Swaps in a nanobody against a Streptomyces anti-sigma factor antagonist

Target sequence: MGAMMRHPTYDIRERTVNDNTVIELSGELDLMASTELVACLDAVCEAVPSRLVLDLRRVTFLDCSGLALLCRIRNRLAGGRGQLLLVLDDTRHRRLLRLTGLSDTFDIVTDVATALTRTSPPGRSDTSADGGI

Starting nanobody, numbered sequentially along the chain: QVQLVESGGGLVRTGGSLRLSCAASGSIFGLFSTKWYRQAPGLQREWIATIVLQTIKQYASSVEGRFTGSRENEETVYLYLNNLEPEDTAVYYCEVLGLRNGKKYWGQGTQVTVSS

All structures and binding outcomes here are computed, not measured.

Q: Is L31->I tolerated without loss of affinity?

A: Yes, and predicted affinity improves greatly. Neither side chain at this CDR1 position steadily touches the target, so the effect is probably indirect. Binder F32 gains packing on target I12 and V44, and binder T55 hydrogen-bonds to target T21, while binder I56 leaves V44. This becomes the current lead.

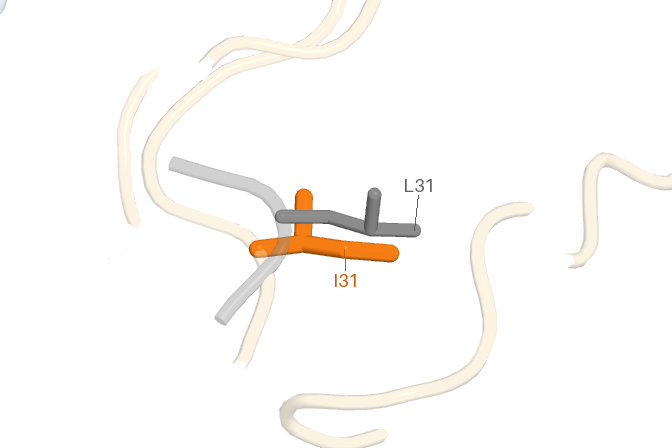
L31->I, old side chain gray and new orange, with no target residue (blue in other close-ups) near enough to draw. The close-ups each come from a single predicted structure, whose polar contacts are dashed; some don't hold up in repeat predictions, and the text doesn't count them.

Q: What would you expect from K35->N/I56->V/N101->H?

A: Expect much weaker binding. In the current lead, K35 forms a salt bridge with target E46, I56 rests against target T21, A47 and V48, and N101 grazes the target. Losing the charge and shortening a hydrophobic side chain may both hurt, but the variant cannot be placed reliably, so its contacts are unknown.

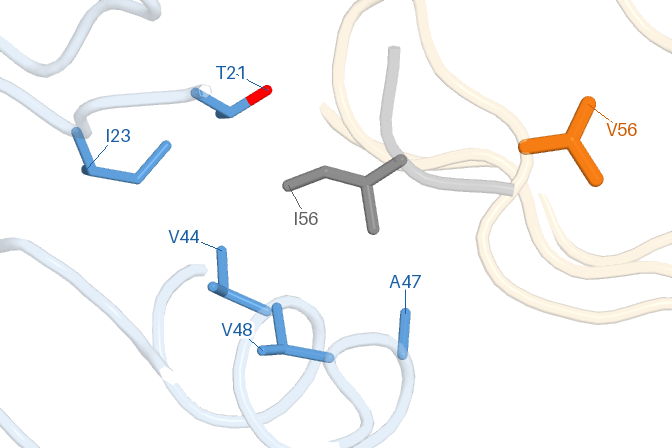
I56->V, overlaid on the earlier pose, with target T21, I23, V44, A47 and V48.

Q: Can I order Q58->K/G98->I/L99->F without worrying about losing binding?

A: Yes, binding is predicted to improve. In CDR3, F99 packs against target I12, which leucine only brushed, while I98 makes no lasting contact. In CDR2, position 58 trades packing on target A47 for a hydrogen bond to the target's E46 backbone. The larger ring may help, though the trial isolates no swap. All three join the current lead.

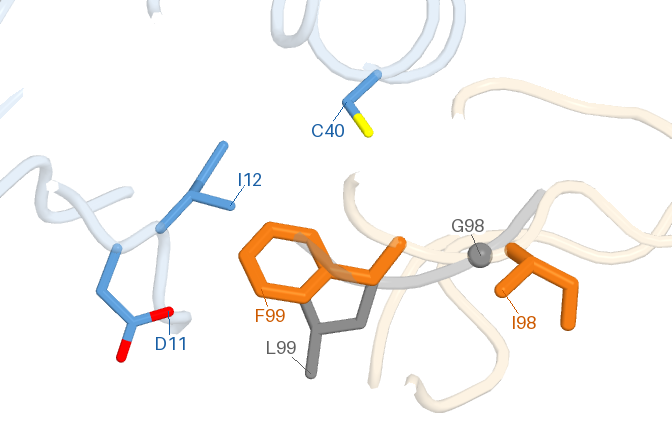
L99->F and G98->I with target D11, I12 and C40.

Q: Can you tell me whether F32->S/Q54->Y/F99->Y affects binding?

A: It seems to: predicted binding weakens. Binder F32 spans target I12, C40 and V44, whereas serine reaches only C40. Both tyrosines preserve their predecessors' contacts, making lost hydrophobic coverage at position 32 the likeliest cause.

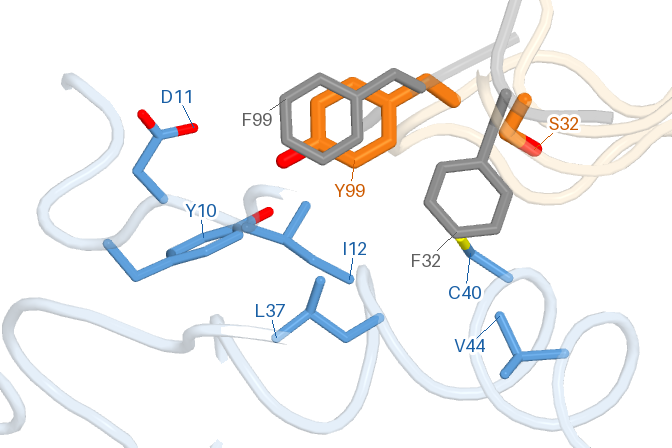
F99->Y and F32->S with target Y10, I12, L37, C40 and V44.

Q: Is F32->V/I56->V/L97->I tolerated without loss of affinity?

A: No, modelled affinity falls sharply. Binder V32 keeps only target C40, binder V56 loses target V48, and binder I97 merely skims target A39, where leucine covered A39 and C40. All remain hydrophobic, suggesting that reach and shape matter too.

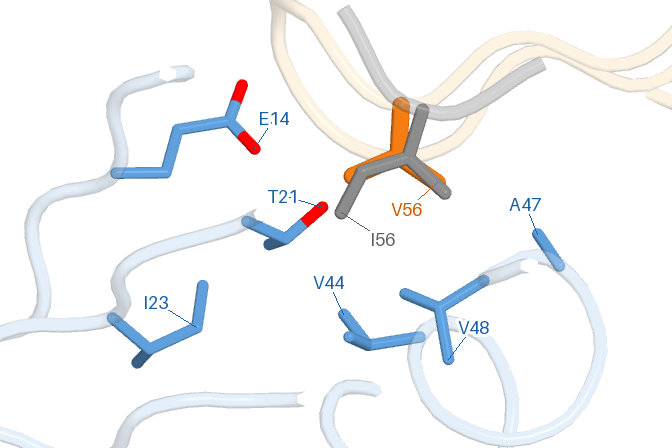
I56->V with target T21, I23, V44, A47 and V48.

Q: What would you expect if T55->D/F99->L/R100->L were applied?

A: Expect a large loss of binding. Binder D55 keeps the backbone hydrogen bond to target E14 but loses threonine's other hydrogen bonds and sets a negative charge beside that glutamate. Binder L100 touches target H7, giving up arginine's contacts with target Y10 and salt bridge to D11. Binder L99 still meets target I12, so the charge changes are plausible culprits.

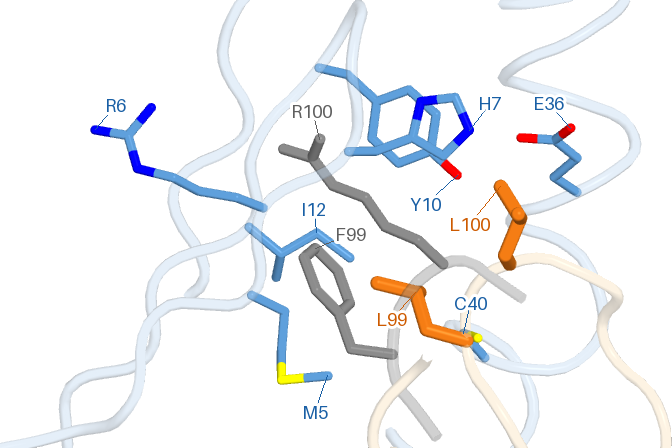
R100->L and F99->L with target H7, Y10, I12, E36 and C40.

Q: Can I order S33->A/Q54->S/K104->R and keep binding?

A: Yes, predicted binding improves. Binder S54 adds a hydrogen bond to target E14 alongside its backbone one, perhaps because the short hydroxyl side chain fits there. Binder A33 and R104 only graze the target helix. Elsewhere, binder F32 and L53 gain packing on target M5. Credit cannot be divided, and all three swaps enter the current lead.

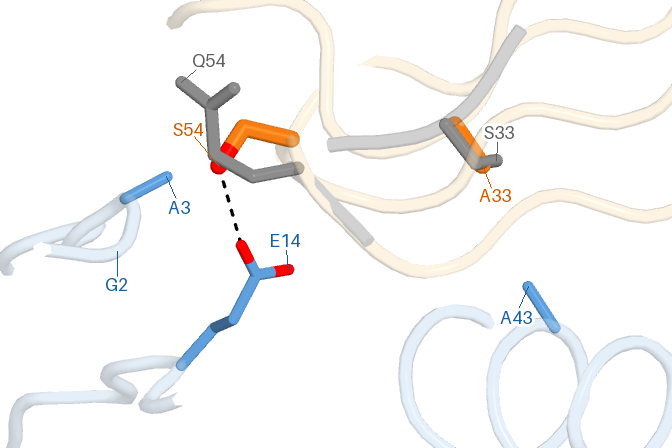
Q54->S and S33->A with target G2, A3, E14 and A43.

Q: Does F32->N affect how the nanobody binds?

A: It seems to: computed binding weakens greatly. The ring contacts target M5, I12, C40 and V44, while the smaller, polar asparagine retains just C40. This lone swap shows that F32 matters, probably by bridging hydrophobic surfaces on the target's strands and helix.

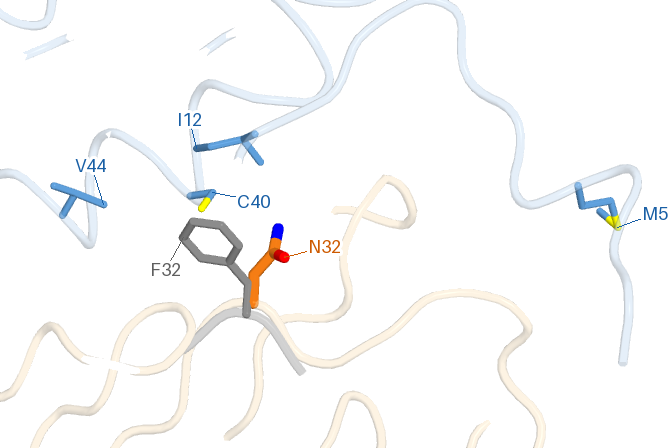
F32->N with target M5, I12, C40 and V44.

Q: Is S54->Q/K58->Q/F99->L tolerated without loss of affinity?

A: No, predicted affinity drops. Binder Q54 loses the extra bond to target E14, and binder L99 holds target I12 but releases M5, R6 and Y10. Binder Q58 makes the same contacts as lysine, which points toward the other two reversions.

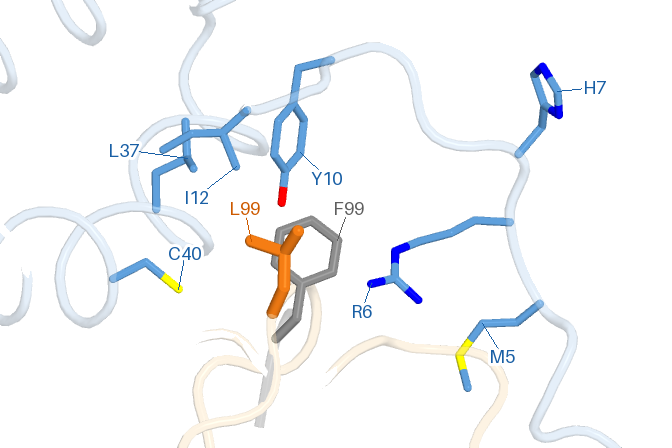
F99->L with target M5, R6, Y10 and I12.

Q: What would you expect from T50->V?

A: Expect roughly unchanged binding. Valine at this CDR2 position settles against target A47, which threonine hardly reaches, while binder K58 loses its hydrogen bond to target E46. These changes may cancel or simply matter little. The current lead keeps T50.

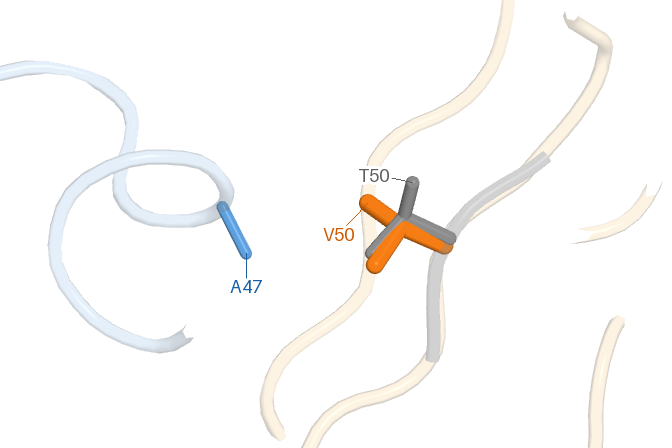
T50->V with target A47.

Q: Can I order A33->E/R100->F/R104->S without worrying about losing binding?

A: No, binding is predicted to drop. Binder E33 packs against target A43 but brings a like charge near target E46. Binder F100 still touches target H7 and E36, without arginine's salt bridge to E36, and binder S104 loses a faint contact. Each swap makes the binder more negative, which probably suits this acidic helix poorly.

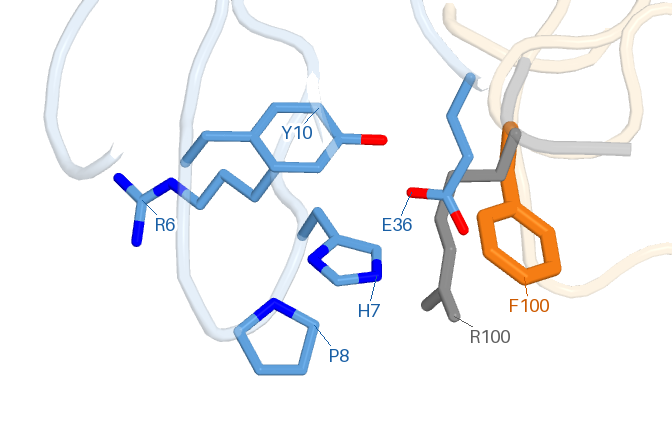
R100->F with target R6, H7, P8, Y10 and E36.

Q: Can you tell me whether F32->M/S54->R/F99->W affects binding?

A: It seems to: modelled binding is far weaker, even though binder R54 gains a salt bridge with target E14. Binder M32 holds only target C40, and binder W99 exchanges target M5, R6 and Y10 for L37 and C40. The disturbed packing may outweigh the new charge pair.

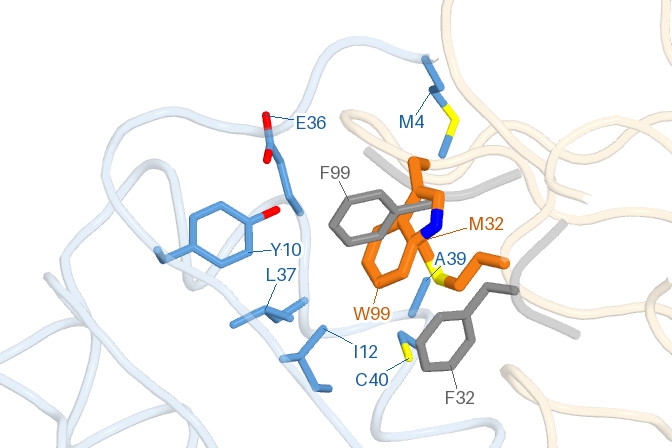
F99->W and F32->M with target Y10, I12, L37 and C40.

Q: Is V52->K/S54->R/T55->K tolerated without loss of affinity?

A: No, predicted affinity falls steeply, and no dependable pose emerges. In the current lead, V52 lies against target A43 and V44, while S54 and T55 hydrogen-bond to target E14. Long, charged side chains may not fit this stretch of CDR2, but there are no new contacts to confirm that.

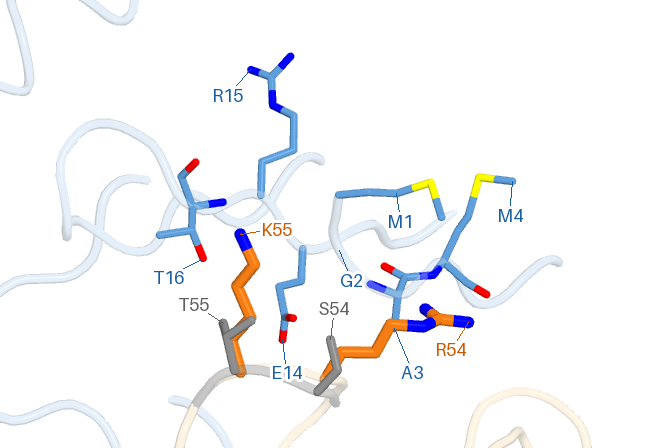
T55->K and S54->R, overlaid on the earlier pose, with target A3, E14, R15 and T16.

Q: What would you expect if F32->V/L53->G/F99->L were applied?

A: Expect much weaker binding. Binder V32 touches only target M4 and C40, binder G53 gives up leucine's packing on target A3, M5 and E14, and binder L99 retains only target M5. Binder R100 also loses its salt bridge. Shrinking these side chains together probably hollows out the interface.

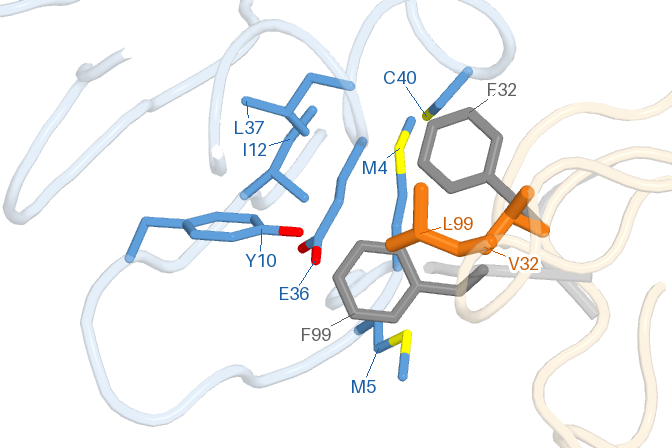
F99->L and F32->V with target M4, M5, Y10, I12 and C40.

Q: Can I order I31->R and keep binding?

A: No, predicted binding weakens. Isoleucine only brushes target M5, whereas arginine hydrogen-bonds to target Y10 and forms a salt bridge with target D11. However, the pose shifts and binder F32 loses target M5, I12 and C40. The polar contacts apparently come at the cost of more valuable packing.

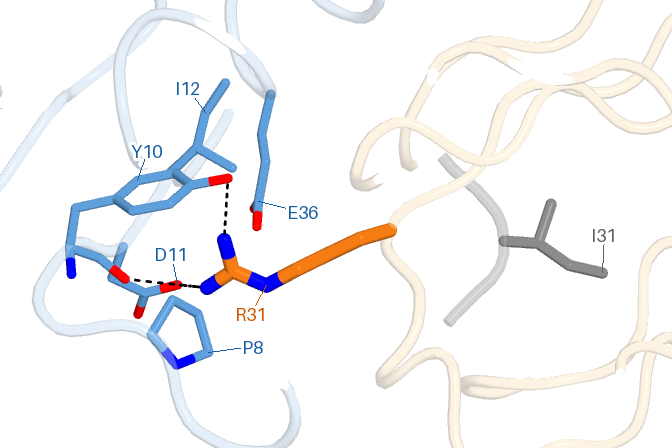
I31->R, with the old binder overlaid on the new pose, beside target P8, Y10, D11, I12 and E36.

The best design carries L31->I/S33->A/Q54->S/Q58->K/G98->I/L99->F/K104->R and is predicted to bind far better than the start, with a confidently modelled interface.

Final sequence: QVQLVESGGGLVRTGGSLRLSCAASGSIFGIFATKWYRQAPGLQREWIATIVLSTIKKYASSVEGRFTGSRENEETVYLYLNNLEPEDTAVYYCEVLIFRNGKRYWGQGTQVTVSS

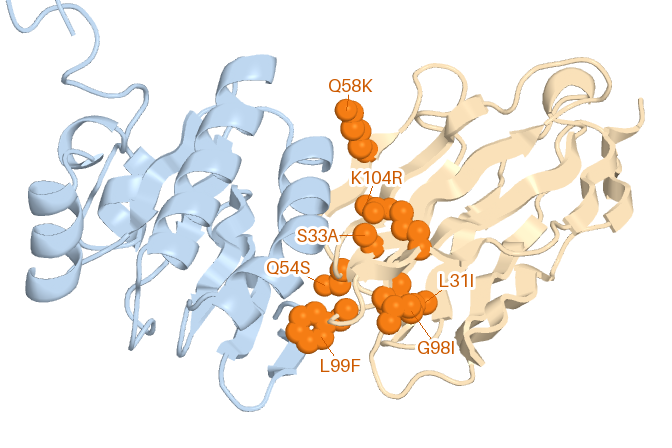
The final complex, target pale blue and binder pale orange, with side chains that differ from the start as orange spheres.

The predictions favor a binder that covers the target's hydrophobic surface at M5, I12, C40 and V44. The clearest evidence is for phenylalanine at binder position 32, with isoleucine beside it at 31. Binder F99, V52, L53, I56 and L97 extend that packing, though their support comes only from combined swaps.

Around this core, the predictions favor small hydroxyl side chains at binder 54 and 55 to hydrogen-bond with target E14, and positive residues at binder 35 and 100 to pair with target E46 and E36. They argue against shrinking the hydrophobic side chains, placing acids near target E14 or E46, crowding CDR2 with long basic residues, or gaining a salt bridge at the expense of binder F32's packing.